Biochemist: How does the starting antibody Fv sit on bacterial regulatory protein RecX?

Target: MENDAYKELSKQYSRRFGKIAVDKRFIMTEELKVAMAEQIEDDISNKPHRLIGQILLEKGWMTDEQIEIVLRELHNVDD

Starting design: VH: EVQLVESGAEVKKPGSSVKVSCMASGGSIVTSSISWVRQAPGQGLEWMGGILPFMKFANYAQKFQGRVTITADASTSTVYMELSSLRSEDTAVYYCARVGLFPGVPSGGDSNIVWGQGTTVTVSS VL: QSALTQPASLSGSPGQSITISCSGSSSDIGGYNSVSWYQQHPGKAPKLIIYDVSKRPSGVSDRLSGSKSGTTASLTISGLQAEDEADYYCSSFIDHVTEVFGGGTKLTVL

A model of the two together, with the target as the first chain:
Amino acid sequence: MENDAYKELSKQYSRRFGKIAVDKRFIMTEELKVAMAEQIEDDISNKPHRLIGQILLEKGWMTDEQIEIVLRELHNVDD
Amino acid sequence: EVQLVESGAEVKKPGSSVKVSCMASGGSIVTSSISWVRQAPGQGLEWMGGILPFMKFANYAQKFQGRVTITADASTSTVYMELSSLRSEDTAVYYCARVGLFPGVPSGGDSNIVWGQGTTVTVSS
Amino acid sequence: QSALTQPASLSGSPGQSITISCSGSSSDIGGYNSVSWYQQHPGKAPKLIIYDVSKRPSGVSDRLSGSKSGTTASLTISGLQAEDEADYYCSSFIDHVTEVFGGGTKLTVL
């Protein structure tokens, strides 16, 4: 609906999230690709949008502590 | 346990602005969605807007678009709501609320949802 | 922005069950399952009683239950008691940042 801009910004942040997570060795590049593909597929199928960290947590590929570390760094990089 | 503590009550004149703070203790705001909800005397709960701090993305109810600004400072775990051009109709209790975005992250008990205590803003001439 | 529709008032007798409806569009309720219910007694802050459609926080009576069918969420209070007399609000997140609230229902216990 009105939040296509929200979804597009979320996908941009998924790439930034993913780069940090791979650099910290929390995930592998292939795990990131699978999670991003699912995020896109949810949106194309009009399913509720999931954040990349939610997908990675659900798959068991990241822990909640690792997600917080990445989100803190992501927030600080934009400052 | 995560708690949200809001700044103290305010008395304001029409035409001025108010900035209410909402500090999370015992947890981080980068894993959260933060909403601002107000309640005028005798009225219902009214959503004003919300923010995703990690994306620095805020969205606002149409009624408040142009008068409200929501910002976040992750280094102090604090979210701010600023409402400008105040009128008597803006007299209300202003609440912040936190929703955890990640099921495994503690956010204030078993519900993931935590509310601040509310900030009374009185606008009087 | 959409608002959720609740009946303005309802009443019930002690011991009976009552159901409060909360209706929205498919974008308000049908797609994202983050419906919450709040109970508010006079002069008090709202209290979360249901989250994620049907879950109860610790300390909330099992007499209160939530459900959803299509674009309508429901709060059911069984074994109605005097302390259930309050205002009730539903809310839903339509995405991770945007929330809509119902107008509230005043429940009277006669």

Structural biologist: All structures and outcomes here are computed, with no experimental check. I number each chain sequentially, using HC for heavy and LC for light.

HC L52, M55 and F57 gather around target Y6, while HC F54, L101 and F102 cover the patch formed by target L51, Q54, I67 and L71. HC V30 lies against target L71, R72 and H75, and HC K56 pairs with target D79. LC Y32 rests on target P48, and LC H96 hydrogen-bonds to target Y6 and Q54.

Biochemist: What does HC P103V + LC H96N do?

Structural biologist: It is predicted to be helpful, and this design becomes the parent. HC V103 only grazes target L57, as proline did. LC N96 gives up histidine's packing against target Y6 but keeps the hydrogen bonds to Y6 and Q54, so a smaller amide seems sufficient. The contacts don't explain the gain.

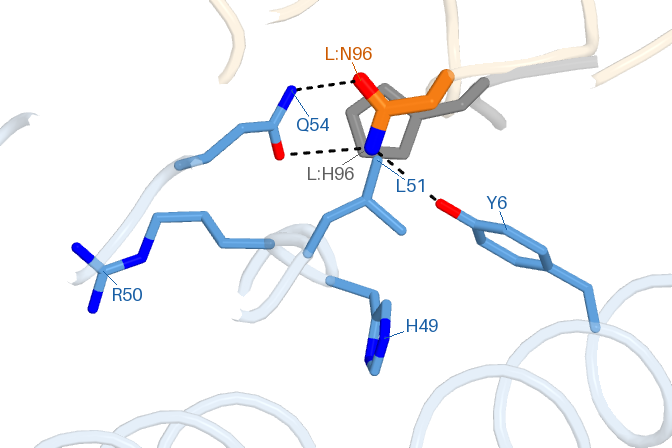
LC H96N near target Y6, L51 and Q54, with the old side chain gray, the new one orange and target residues blue. These views use one predicted model apiece and draw its polar contacts as dashes; some don't hold up in repeat predictions, and the text doesn't count them.

Biochemist: And HC N59Y + HC V103I + LC G31V on that parent?

Structural biologist: Predicted affinity falls sharply. HC I103 reaches target L51, HC Y59 finds no stable partner, and LC V31 skims target P48. Meanwhile HC L101 loses its backbone hydrogen bond to target Q54 and HC F102 leaves target L71, suggesting a displaced CDR-H3 loop.

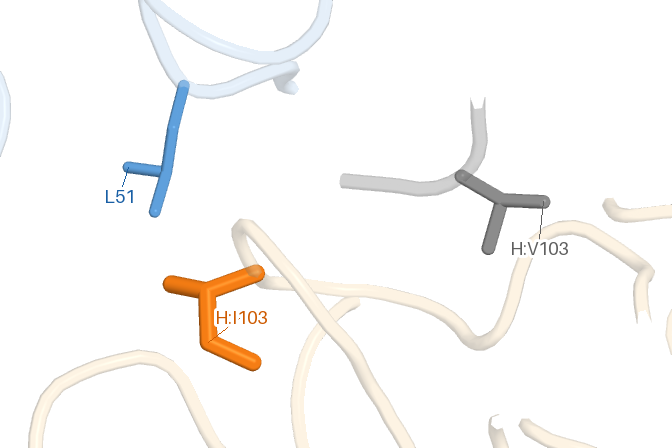
HC V103I beside target L51, with the old binder overlaid on the new pose.

Biochemist: What about HC V30F + HC V103F + LC Y32M?

Structural biologist: A large predicted loss. HC F30 trades target L71 for R72 and H75, and HC F103 still only brushes target L57. LC M32 loosens the contact with target P48, and HC L101 leaves target L51. The added rings apparently fail to replace that hydrophobic packing.

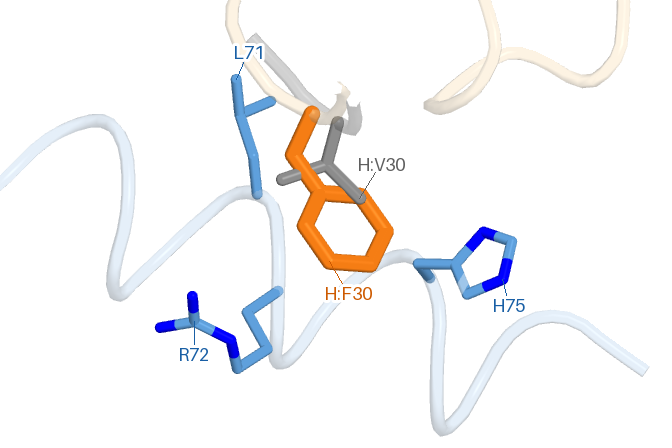
HC V30F with target L71, R72 and H75.

Biochemist: How does HC S28Y + LC D95Y + LC N96D fare?

Structural biologist: It is computed to be strongly unfavorable. HC Y28 gains packing against target R72, and LC Y95 spreads from target Y6 to M1, N3, K7 and H49. But LC D96 turns to target N3, abandoning Q54 and L51, and HC L101 also loses its Q54 bond. Broader peripheral contact seems a poor substitute.

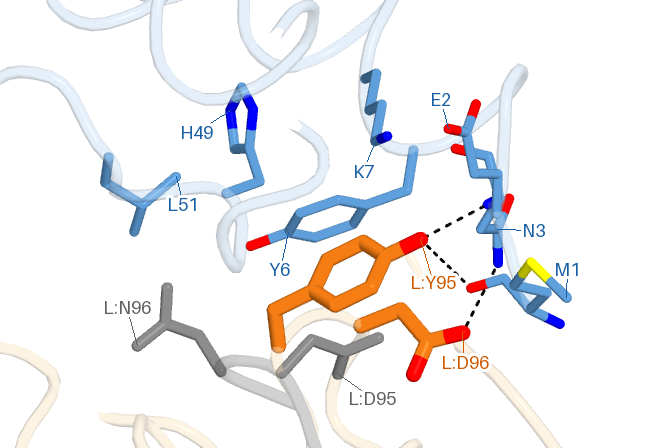
LC D95Y + LC N96D near target M1, N3, Y6 and L51.

Biochemist: Take HC L52Y + HC L101I + HC F102L.

Structural biologist: That is predicted to diminish binding greatly. HC Y52 keeps target Y6, but HC I101 loses target L51 and the Q54 bond. HC L102 withdraws from target G53, I67 and L71. These replacements remain hydrophobic, so shape probably matters too.

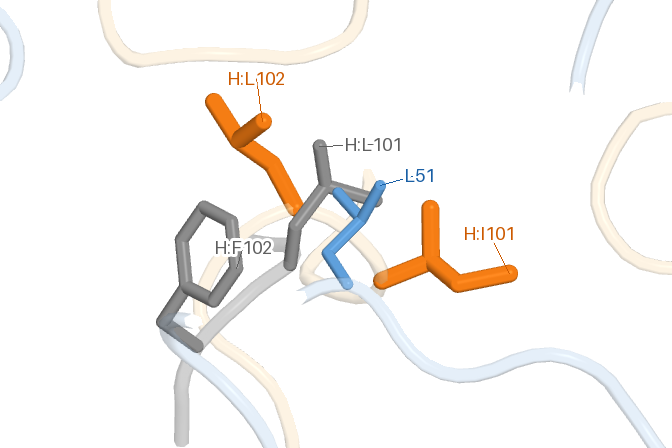
HC F102L + HC L101I beside target L51, with the old binder overlaid on the new pose.

Biochemist: What happens with HC N59D + LC N96D?

Structural biologist: Predicted affinity falls steeply. HC D59 loses a faint contact with target E2. LC D96 holds target Y6 but releases Q54 and L51. Aspartate adds charge and lacks asparagine's hydrogen-bond donor, which may explain why both designs containing it lose that link to Q54.

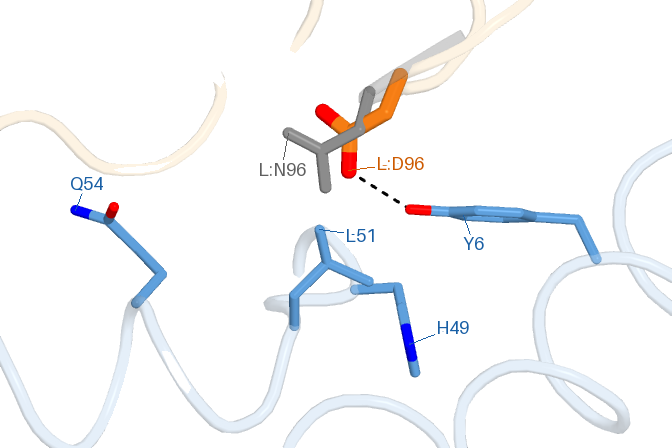
LC N96D with target Y6, L51 and Q54.

Biochemist: And HC V30A + HC F102Y?

Structural biologist: The pair is predicted to be very harmful. HC A30 touches target H75 instead of L71. HC Y102 keeps most of phenylalanine's contacts but also loses target L71, and HC L101's bond to target Q54 disappears. Uncovering that leucine from both sides plausibly contributes.

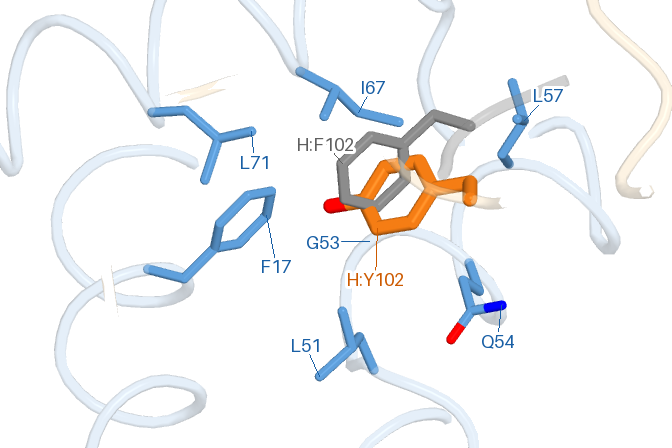
HC F102Y among target L51, Q54, I67 and L71.

Biochemist: What comes of HC L52W + HC F57M + LC N96Y?

Structural biologist: A severe predicted loss. All three original residues contacted target Y6, and larger rings might crowd that spot. The new placement is too uncertain to read contacts from, so this remains a guess.

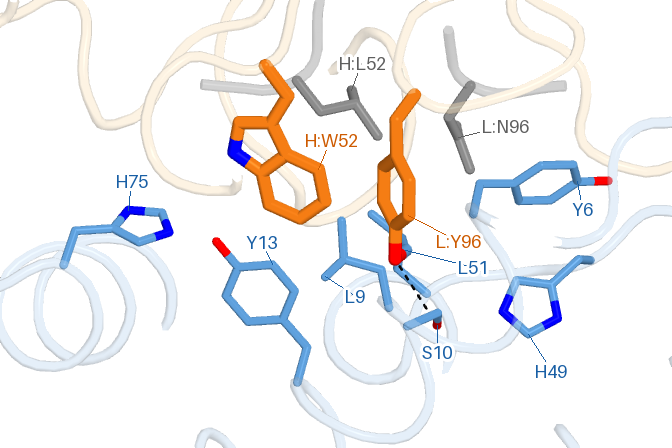
LC N96Y + HC L52W near target Y6, L9 and L51.

Biochemist: How about HC V30L + HC G108P + LC G31R?

Structural biologist: This is predicted to boost binding and becomes the new parent. HC L30 spans target L71, R72 and H75, where the previous parent's valine held only L71. LC R31 adds a hydrogen bond to the target N46 backbone, which glycine had no side chain to reach. HC P108 has no lasting target contact, like the glycine, but might stiffen the loop. Their separate contributions are unknown.

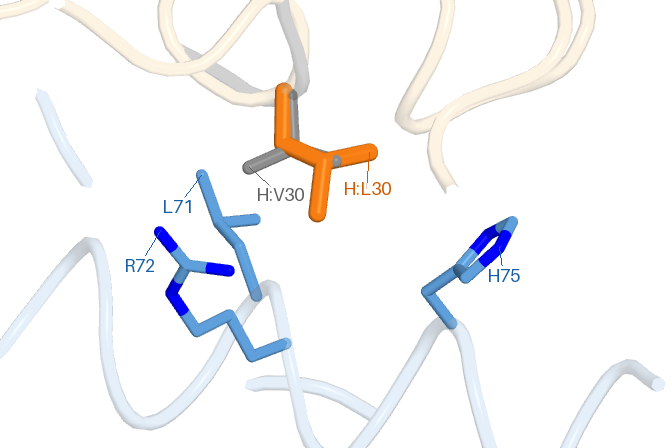
HC V30L against target L71, R72 and H75.

Biochemist: From there, LC Y32I + LC N96L?

Structural biologist: Predicted affinity falls. LC I32 loses tyrosine's contact with target P48. LC L96 lies against target Y6 and L51, but its hydrocarbon side chain cannot supply asparagine's hydrogen bonds to Y6 and Q54. Either change could account for the drop.

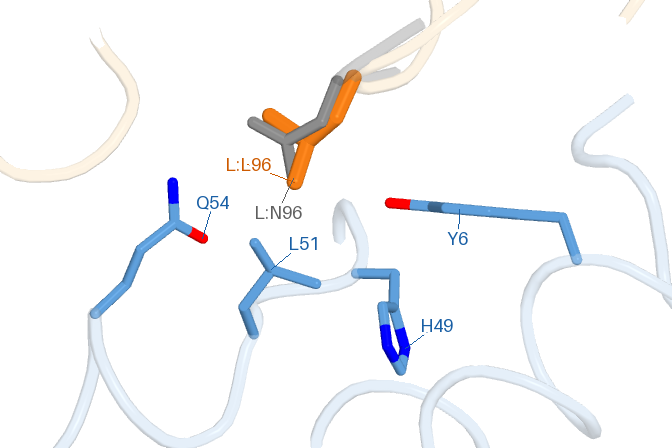
LC N96L with target Y6, L51 and Q54.

Biochemist: What does HC F57L + HC L101Y + LC R31F give?

Structural biologist: A large predicted loss. HC L57 no longer reaches target A5, and LC F31 exchanges the hydrogen bond for packing along target N46, K47 and P48. HC Y101 disengages, while HC F102 loses target I67 and L71. Erosion of that central patch is a likely cause.

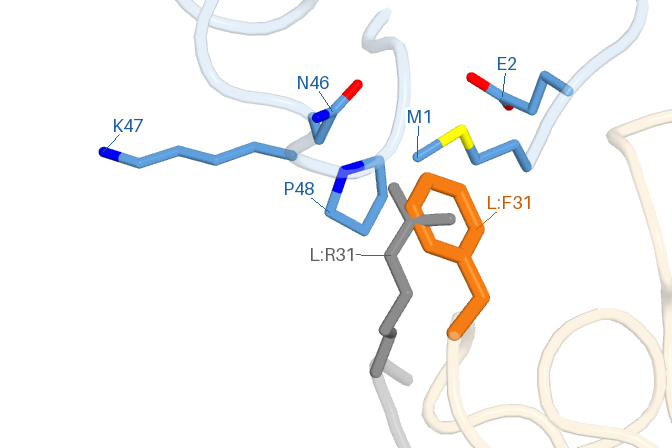
LC R31F beside target N46, K47 and P48.

Biochemist: And HC M55F + HC F57I + LC Y32R?

Structural biologist: Together they are computed to be highly unfavorable. HC F55 keeps methionine's contacts and adds target L51, while LC R32 stays on target P48 and gains a salt bridge to E2. HC I57 loses target A5, and LC N96 loses target L51. These modest shifts don't readily explain so large a drop.

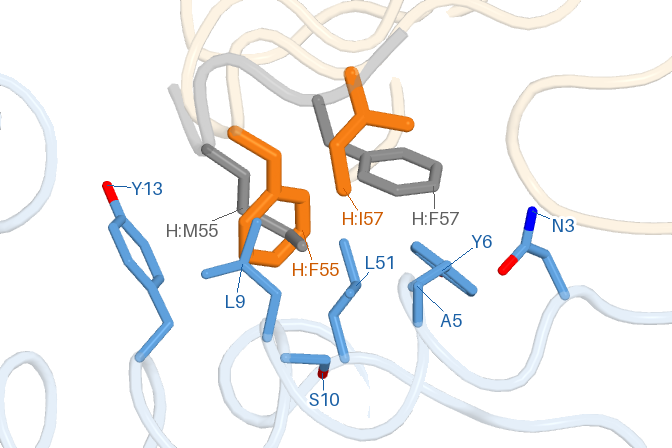
HC M55F + HC F57I near target A5, Y6, L9, Y13 and L51.

Biochemist: What about HC L101Y + LC S27G?

Structural biologist: Predicted affinity falls a long way. LC G27 gives up only a glancing contact with target M1. HC Y101 does engage here, touching target L51 and Q54 and hydrogen-bonding to the G53 backbone. However, leucine's Q54 bond is gone, LC N96 loses its own, and HC F102 leaves target L51 and L71. Tyrosine may disturb its neighbors.

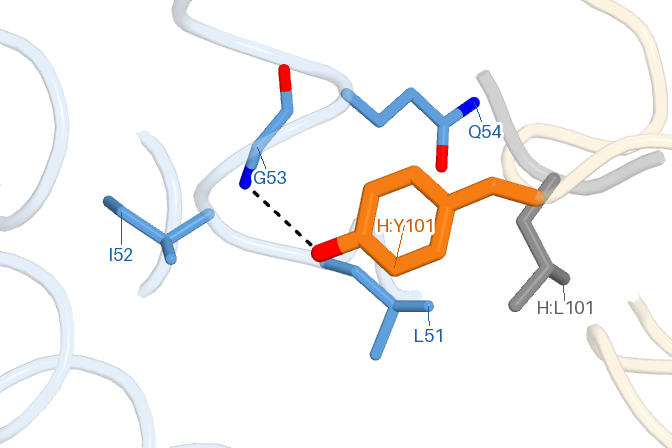
HC L101Y with target L51, G53 and Q54.

Biochemist: How does HC L30H + LC S27M come out?

Structural biologist: It is predicted to diminish binding markedly. HC H30 keeps leucine's contacts and adds a hydrogen bond to target H75, while LC M27 settles against target M1. Yet HC L101 and LC N96 lose their bonds to target Q54, and HC F102 leaves target L71. Local gains may come at the center's expense.

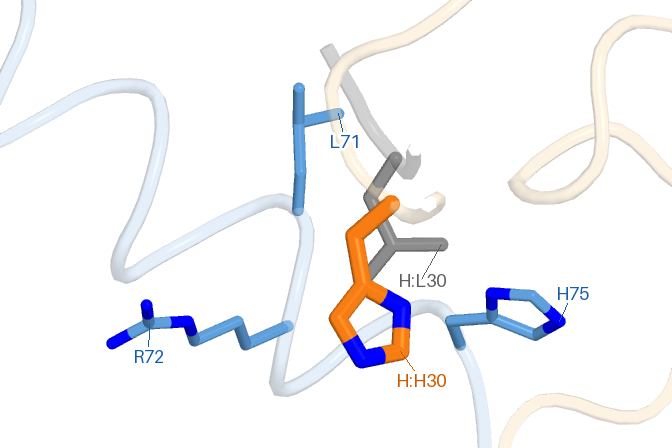
HC L30H against target L71, R72 and H75.

Biochemist: Consider HC L101Y + HC F102R.

Structural biologist: That is predicted to be very harmful. HC Y101 touches target Q54 but loses the hydrogen bond and target L51. HC R102 merely skims target Q54, vacating phenylalanine's patch. A charged side chain is probably ill suited to target L51, I67 and L71.

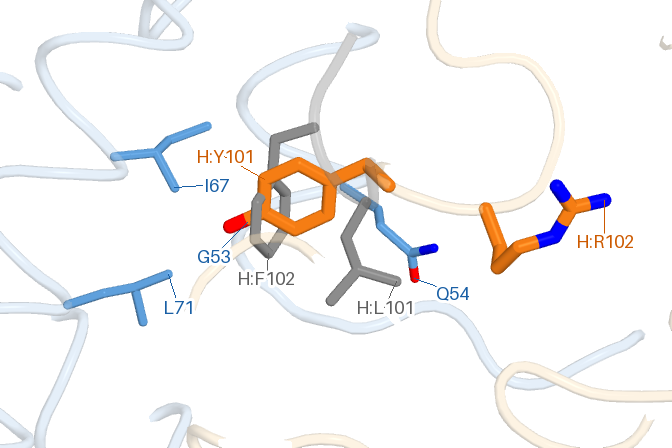
HC F102R + HC L101Y near target Q54, I67 and L71, with the old binder overlaid on the new pose.

Biochemist: And HC F54R + HC F102Y + LC Y32K?

Structural biologist: Predicted affinity falls sharply. HC R54 shifts toward target L74 and H75 and forms a salt bridge with D78, while LC K32 retains target P48. HC Y102 keeps target L71 this time, but HC R54, Y102 and L101 all lose target L51. The new ion pair apparently cannot repay that packing.

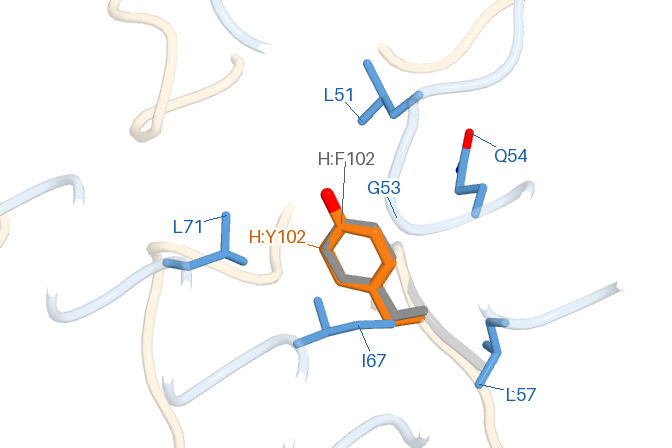
HC F102Y among target L51, Q54, I67 and L71.

Biochemist: What about HC S28T + HC L30I?

Structural biologist: A large predicted loss. HC T28 makes firmer contact with target R72, but HC I30 lets go of target L71, as does HC F102. HC L101 loses target L51 and its Q54 bond. Branching nearer the backbone than serine or leucine may shift how the antibody sits.

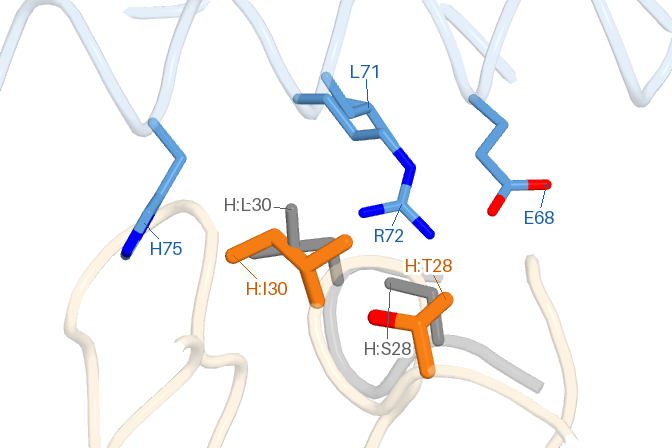
HC L30I + HC S28T near target E68, L71, R72 and H75.

Biochemist: Which design is best overall?

Structural biologist: The one carrying HC V30L + HC P103V + HC G108P + LC G31R + LC H96N. It is predicted to bind far better than the start, with a confidently modelled interface.

Final design: VH: EVQLVESGAEVKKPGSSVKVSCMASGGSILTSSISWVRQAPGQGLEWMGGILPFMKFANYAQKFQGRVTITADASTSTVYMELSSLRSEDTAVYYCARVGLFVGVPSPGDSNIVWGQGTTVTVSS VL: QSALTQPASLSGSPGQSITISCSGSSSDIGRYNSVSWYQQHPGKAPKLIIYDVSKRPSGVSDRLSGSKSGTTASLTISGLQAEDEADYYCSSFIDNVTEVFGGGTKLTVL

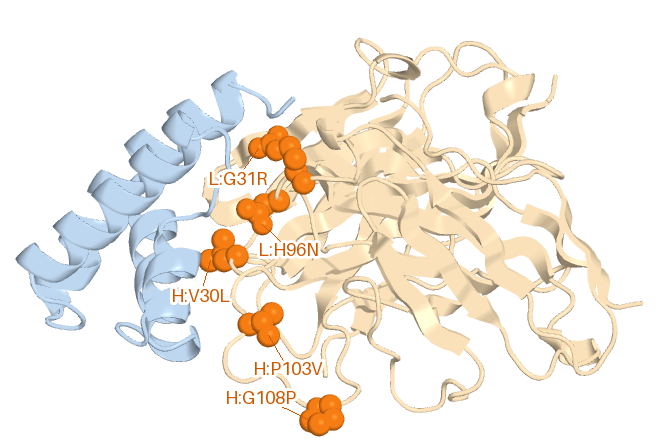
The whole final complex, target pale blue and binder pale orange, with side chains that differ from the start as orange spheres.

Biochemist: So what does this target want?

Structural biologist: The predictions favor hydrophobic cover over target L51, I67 and L71, from phenylalanines at HC 54 and 102 and leucines at HC 30 and 101. They favor hydrogen bonds to target Q54 from the HC L101 backbone and a neutral, polar LC N96, which also engages target Y6. Nonpolar HC L52, M55 and F57 surround that tyrosine. At the rim, LC Y32 covers target P48, LC R31 reaches the target N46 backbone, and HC K56 pairs with target D79.

They disfavor designs with tyrosine at HC 101, replacements for HC F102, or aspartate at LC 96, though every mutation came with others, so individual blame is inferred. Above all, avoid gaining peripheral contacts at the cost of target L51, Q54 or L71.